# Antibody substitutions against ribosomal protein S14

The target is 30S ribosomal protein S14 from *Bifidobacterium callimiconis*, possibly a single domain: MTWEKSNEEYQNTVSTFPFTLRNGDSFPNNMSDDGGKSTLYAEGWGQDQAYFYWECSTERYILDNHQTDSAGTQEALNDLRKMTETNWYKTYIEDPDNNFVNDVITPAGLGDVSMLQEFYQSDCIWYRKINNIN

The starting antibody Fv has heavy (HC) and light (LC) chains, each numbered sequentially: VH: EVQLLESGGGLVQPGGSLRLSCAASGFTLSDYTISWVRQAPGKGLEWVSAIIGRRRIFYYADSVKGRFTISRDNSKNTLYLQMNSLRAEDTAVYYCARLYFKDGKLFFLWGRGTLVTVSS VL: QSVLTQPPSVSAAPGQKVTISCSGSSSNSITDDVSWYQQLPGTAPKLLIYDNNKRPSGIPDRFSGSKSGTSATLGITGLQTGDEADYYCGTISDSAFIWVFGGGTKLTVL

The two are predicted to dock like this:
């Protein structure tokens, strides 16, 4: 797909997005356009950009607040679990053993956010740049 | 000890096929973006392909699209590059490399490389 | 065809200073995350500079980096014969994880 077609996929996904962003965040109007003019994007790339942006907003909330807001953290972790049950996750994410729940969500619910931090570091570069976070 | 180790390089004729492996140790491959980068003899670095964390979405440079396929076996913590319809211009040392972001900083951790020679 | 432009070679005597430039093209600009790699003969590339101007642990402060708009610069002072290597700049797209490199600069220490 061209960037334009992937961006239409992104915008459609955002328009019906089933979860609420945190931290006062809002979805960008467009997905990132930094792949260059010759870049072709796979089907589902736009959906991934929307879902990962939301995931990053939620992970940031947990990382910032898990020691001071137990109830908000548990609600955020529950939303991440619901994300793993979406048709998007089943279609575009390679996680047949539900390792995100077992290795990331469950430990974070017990106070160990180390794996959640690793995912935030690897997947959230665009999210952090848009929101001016280091 | 975090390490990446490429293997499977060798001599192959034009039009042939070869599968490269990149074994990871000390970390879980699916948590990170992993790239294949190649370097032809006496030339610079060229990005070839990447697999992005847990995603089933892959990227390829235009020069290899349709001929190369990146894949991952999480049970072996190993990344693969299936190279088909090989050409003389595919002759290079192939590196796998991990992109990770720590303490606000981007890092590109390199493997040792494996040589692919495409020659009659 | 490298996406980023570097001079093909530079040279200077031991103890002197060199700079190596890196600039984007009309199709690909340098992002805010420029890194520099040193490749000694027969070895894999090694990270030298990240985030435009920062050094990983173990890299001496005679290596420096800077970025200004559409270009980046690697500076090397107090040149040593062991600095003779190929040097690459690289930048990454934030969302697509596409890595672009310069064509490399061969540093000769005479």

All structures and binding outcomes here are computed predictions, not measurements.

## Round 1

Q: HC Ser30 lies in CDR-H1 of a starting design with no reliable pose. Is HC S30R predicted to improve or spoil binding?

A: It is predicted to improve it, and becomes the running best. Arg30 rests against target Asn99, so its longer reach may help settle the loop.

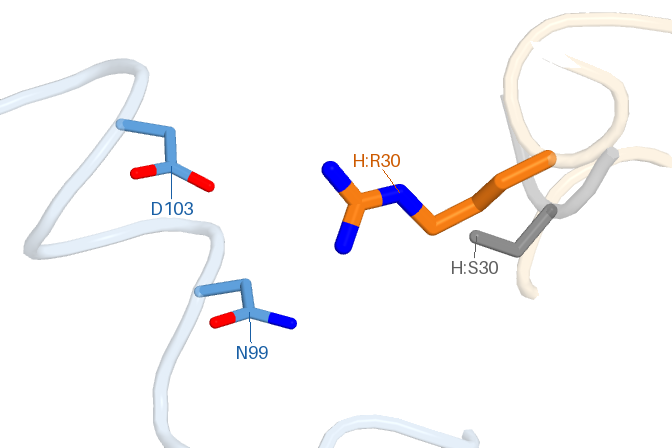
HC S30R near target Asn99 and Asp103, with the old side chain gray, the new one orange and target residues blue. Only one of the repeated predictions is pictured each time, with dashes for its possible hydrogen bonds; the text follows the consensus of the predictions, so the two can differ.

## Round 2

Q: In CDR-H2, HC Arg55 touches target Phe52, while HC Ile57 meets target Gly44, Trp45 and Tyr92. Does the R55Y plus I57N variant retain less predicted affinity than the running best?

A: Yes, far less, and it is dropped. No dependable pose remains. Losing a positive charge or putting a polar amide against aromatic rings could each be responsible.

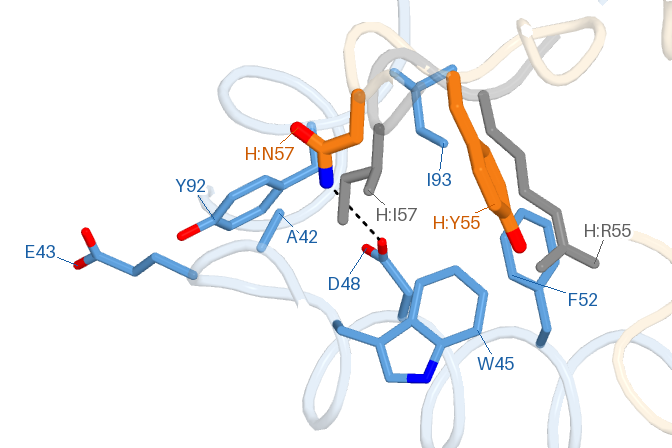
HC R55Y and I57N near target Trp45, Phe52 and Tyr92.

## Round 3

Q: LC Ser95, in CDR-L3, hydrogen-bonds to target Ser32 and Asp34 and touches target Trp126. Would S95D be expected to mature affinity?

A: No, predicted affinity erodes, so serine stays. The pose becomes uncertain, plausibly because the new carboxylate repels target Asp34.

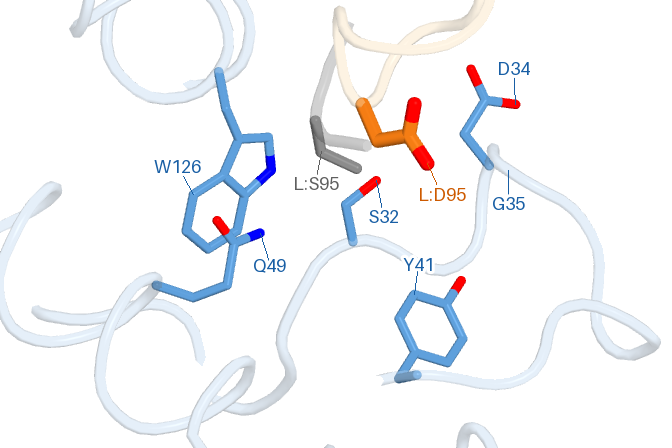
LC S95D near target Ser32, Asp34 and Trp126.

## Round 4

Q: HC Asp31, in CDR-H1, only grazes target Met115, Phe119 and Ser122. What consequence does D31W have for modelled binding?

A: Modelled binding strengthens, giving a new running best. Trp31 lies against target Asn99 and Phe119, and HC Tyr32 gains a hydrogen bond to target Glu118. An uncharged residue probably suits this partly nonpolar patch better than aspartate.

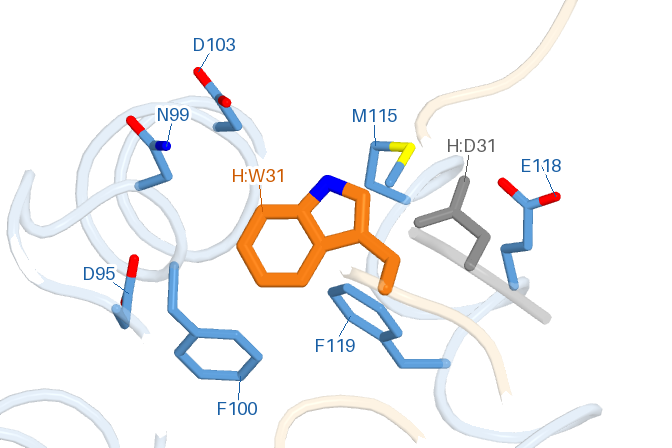
HC D31W near target Asn99, Glu118 and Phe119.

## Round 5

Q: HC Arg54, in CDR-H2, contacts target Phe52, Phe100 and Phe119, forms salt bridges with target Glu55 and Asp123, and pairs backbones with target Glu94. Is R54K predicted to help or spoil binding?

A: It is predicted to spoil it badly and is discarded, with no reliable pose left. Lysine keeps the charge, suggesting that arginine's flat guanidinium group matters: it can lie against rings while donating several hydrogen bonds.

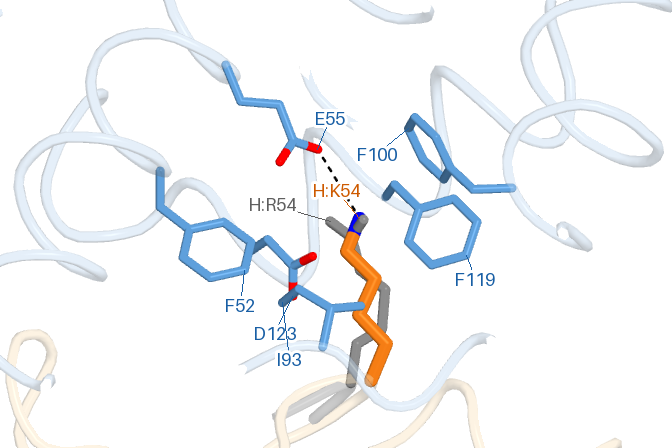
HC R54K near target Phe52, Glu55, Phe100, Phe119 and Asp123.

## Round 6

Q: LC Ala96, in CDR-L3, makes no consistent contact with the target. Does A96L retain less predicted affinity than the running best?

A: No, it retains about the same and is not adopted. Leu96 reaches target Gly35, Thr39, Tyr41 and Trp45, but HC Arg56 loses a hydrogen bond to the backbone of target Ile93, perhaps offsetting the gain.

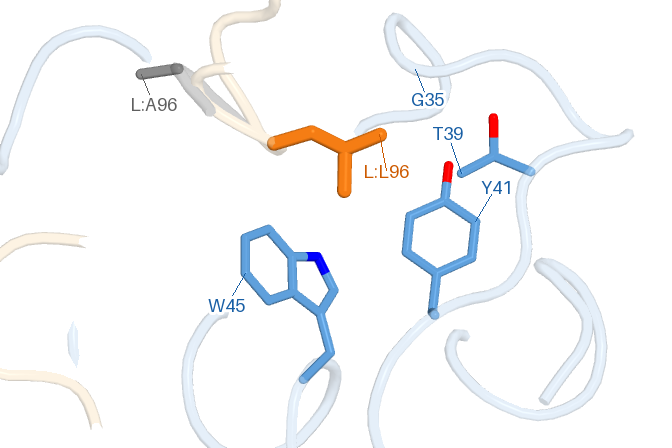
LC A96L near target Gly35, Thr39, Tyr41 and Trp45, with the old binder superimposed on the new pose.

## Round 7

Q: HC Ile57 touches target Ala42 and Trp45. LC Asp94, in CDR-L3, forms a salt bridge with target Lys129 and bonds through its backbone to the like-charged target Asp34. Would HC I57V with LC D94M be expected to mature affinity?

A: No, predicted affinity stays flat, and neither is kept. Val57 touches only Trp45, while Met94 keeps the backbone bond and meets target Ile125. Relieved repulsion may balance the lost salt bridge and packing.

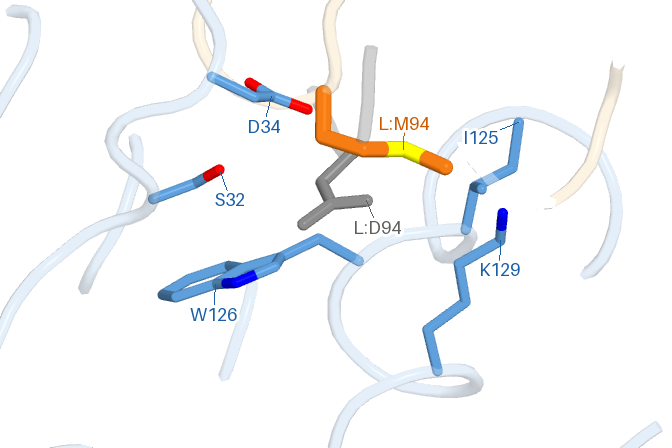
LC D94M near target Asp34, Ile125 and Lys129.

## Round 8

Q: HC Trp31 rests on target Asn99 and Phe119, and LC Asp94 still sits by target Asp34 and Lys129. What do HC W31T and LC D94F together do to modelled binding?

A: Modelled binding becomes much stronger, and both enter the running best. Thr31 touches target Phe119 and hydrogen-bonds to target Ser122 and Asp123. Phe94 keeps the backbone bond and spreads across target Ser32, Asp34, Trp126, Lys129 and Ile130. Both the polar bonds and the broader packing could contribute; this round cannot separate them.

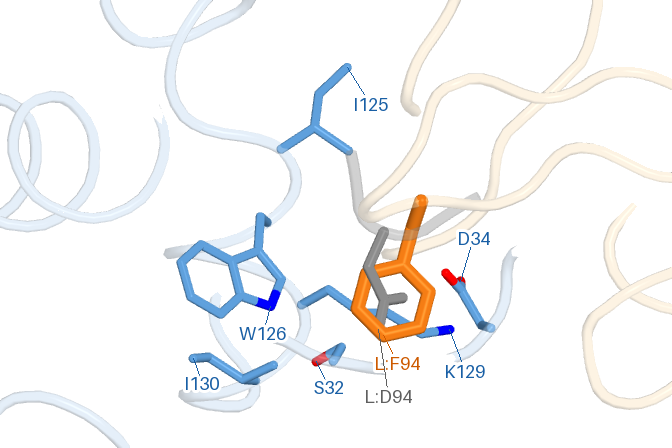
LC D94F near target Asp34, Trp126, Lys129 and Ile130.

## Round 9

Q: LC Ala96 now touches target Tyr41. In this setting, is A96L predicted to improve or spoil binding?

A: It is predicted to improve it and is carried forward. Leu96 covers target Gly35, Tyr41 and Trp45, while HC Ile57 and Tyr59 gain packing nearby. Given round 6, leucine's benefit apparently depends on how the surrounding interface sits.

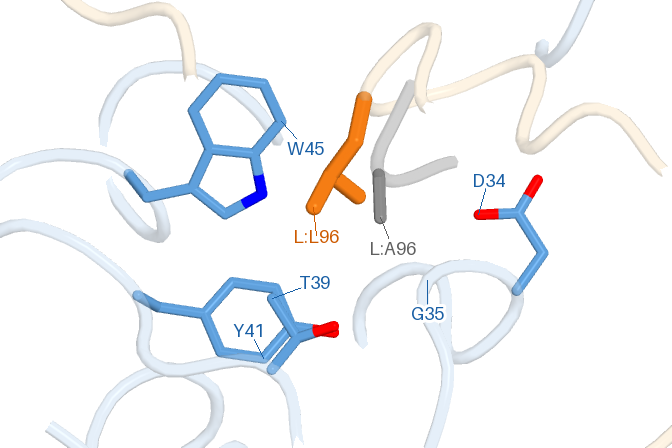
LC A96L near target Gly35, Tyr41 and Trp45.

## Round 10

Q: HC Thr31 touches target Phe119 and bonds through its backbone to target Ser122. Does T31W retain less predicted affinity than the running best?

A: Yes, much less, so threonine stays. Trp31 again meets target Asn99 and Phe119, but the Ser122 bond disappears. Although tryptophan beat aspartate earlier, a small, uncharged side chain seems to seat this loop better still.

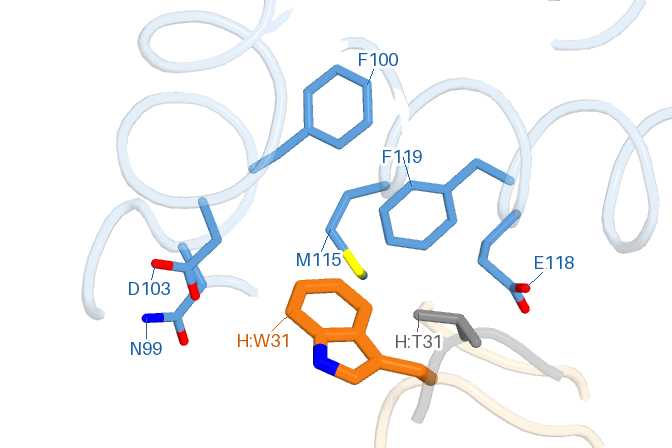
HC T31W near target Asn99 and Phe119.

## Round 11

Q: LC Ser95 hydrogen-bonds to target Ser32 and Asp34. Would S95R be expected to mature affinity?

A: No, predicted affinity erodes sharply, and it is rejected. Arg95 makes a salt bridge with target Asp34 and hydrogen-bonds to target Tyr41 and the Ser32 backbone. However, HC Ile57 and Tyr59 lose packing on target Gly44, Tyr92 and Trp45, suggesting that its bulk shifts the antibody.

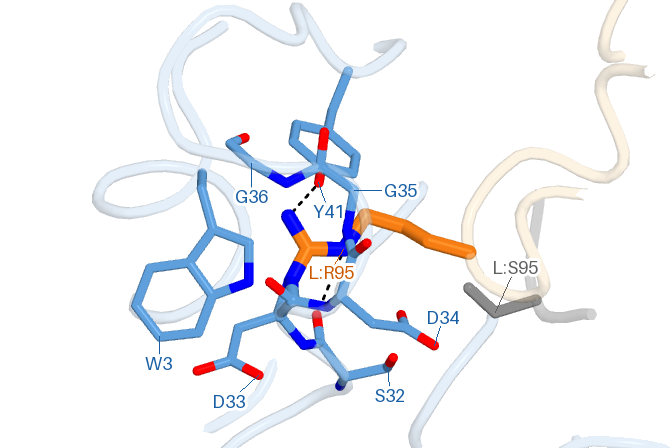
LC S95R near target Ser32, Asp34 and Tyr41.

## Round 12

Q: HC Asp103, in CDR-H3, just brushes target Asn134. How does D103E affect modelled binding?

A: Modelled binding is essentially unchanged, and aspartate remains. Glu103 merely skims target Arg128, so this position is probably too peripheral for the extra length to matter.

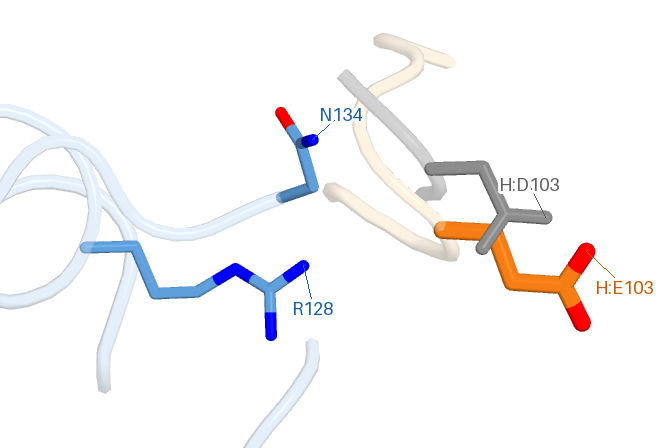
HC D103E near target Arg128 and Asn134.

## Round 13

Q: LC Ser95 retains its hydrogen bonds to target Ser32 and Asp34. Is S95A predicted to improve or spoil binding?

A: It is predicted to spoil it and is set aside. Ala95 touches both residues and bonds through its backbone to target Asp34 and Trp45, but has no hydroxyl, and HC Ile57 loses packing. Together with the aspartate and arginine results, this suggests a site suited to a small, neutral hydrogen-bond donor.

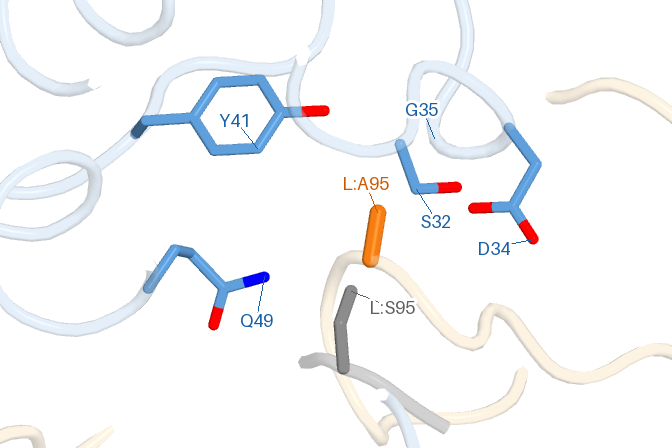
LC S95A near target Ser32 and Asp34.

## Round 14

Q: HC Arg56, in CDR-H2, lies along target Tyr92, Ile93 and Glu94, pairing backbones with Tyr92 and bonding to the Ile93 backbone. Does R56K retain less predicted affinity than the running best?

A: No, about the same, so the running best stands. Lys56 preserves the packing and pairing, while its side chain bonds to the backbone of target Thr91 instead. The shared backbone contact probably matters more than the side chain's tip.

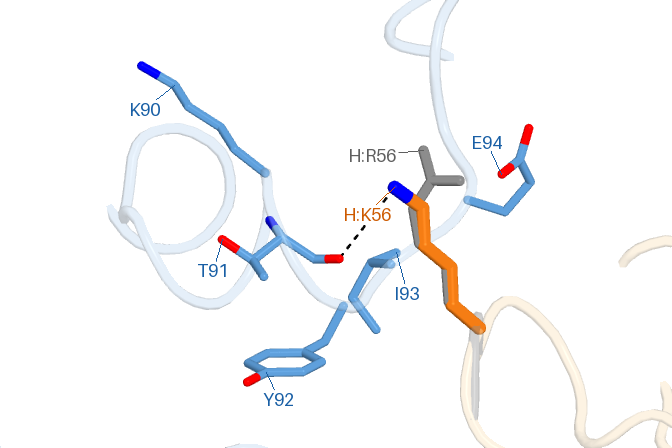
HC R56K near target Thr91, Tyr92, Ile93 and Glu94.

## Round 15

Q: HC Arg54 now hydrogen-bonds to target Tyr89, touches target Ile93, Phe100 and Phe119, and pairs backbones with target Glu94. Would R54V be expected to mature affinity?

A: No, predicted affinity falls steeply, and arginine stays. As with lysine, the pose becomes unreliable. Valine presumably lacks both the reach and the guanidinium group this pocket favors.

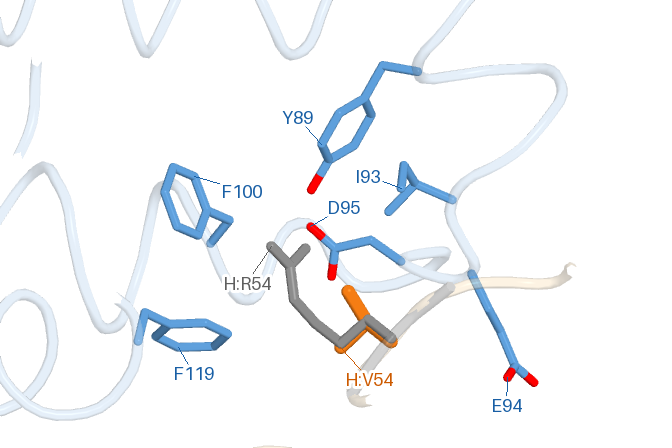
HC R54V near target Tyr89, Ile93, Phe100 and Phe119.

## Round 16

Q: HC Arg56 lies along target Tyr92 to Glu94. HC Phe101, in CDR-H3, touches target Ile125 and bonds through its backbone to target Arg128. What consequence do R56T and F101L together have for modelled binding?

A: Modelled binding strengthens, and both join the running best. Thr56 keeps the packing and pairing, and its hydroxyl bonds to the backbone of target Tyr92. Leu101 keeps the old contacts, adds packing on target Arg128 and pairs backbones with target Gln121, though HC Thr31 loses its bond to target Ser122. Smaller side chains may let the backbones approach, but neither substitution can be credited alone.

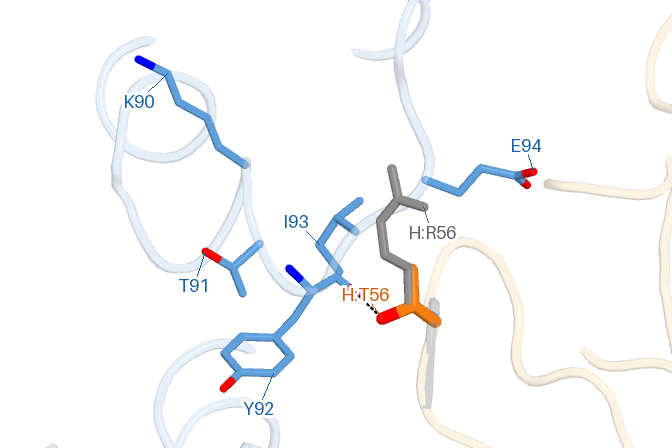
HC R56T near target Tyr92, Ile93 and Glu94.

## The best design

The overall best carries HC S30R, D31T, R56T and F101L with LC D94F and A96L. It has a confidently modelled interface and is predicted to bind far better than the start.

Its sequence is: VH: EVQLLESGGGLVQPGGSLRLSCAASGFTLRTYTISWVRQAPGKGLEWVSAIIGRRTIFYYADSVKGRFTISRDNSKNTLYLQMNSLRAEDTAVYYCARLYLKDGKLFFLWGRGTLVTVSS VL: QSVLTQPPSVSAAPGQKVTISCSGSSSNSITDDVSWYQQLPGTAPKLLIYDNNKRPSGIPDRFSGSKSGTSATLGITGLQTGDEADYYCGTISFSLFIWVFGGGTKLTVL

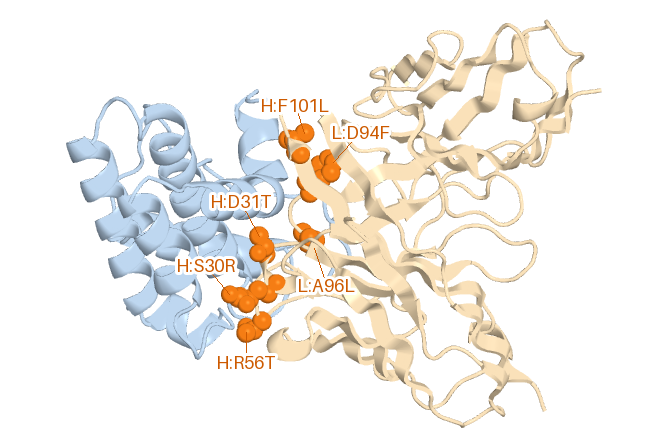
The whole final complex, with the target pale blue, the binder pale orange and side chains that differ from the start as orange spheres.

## What this target wants

On the heavy chain, the predictions favor arginine at HC 54, among target Tyr89, Phe100 and Phe119, and small, neutral threonine at HC 31. HC Arg30 reaches target Asn99 and forms a salt bridge with target Asp103. HC 56 tolerates different side chains that preserve backbone pairing with target Tyr92, while nonpolar residues at HC 57 and 101 cover target Trp45 and Ile125, respectively.

On the light chain, they favor serine at LC 95 for hydrogen bonds to target Ser32 and Asp34. Hydrophobic neighbors flank it: Phe94, tested only in a pair, against target Trp126, and Leu96 against target Tyr41 and Trp45.

The predictions argue against lysine or valine at HC 54, aspartate or tryptophan at HC 31, HC R55Y combined with I57N, and charge, bulk or loss of the hydroxyl at LC 95.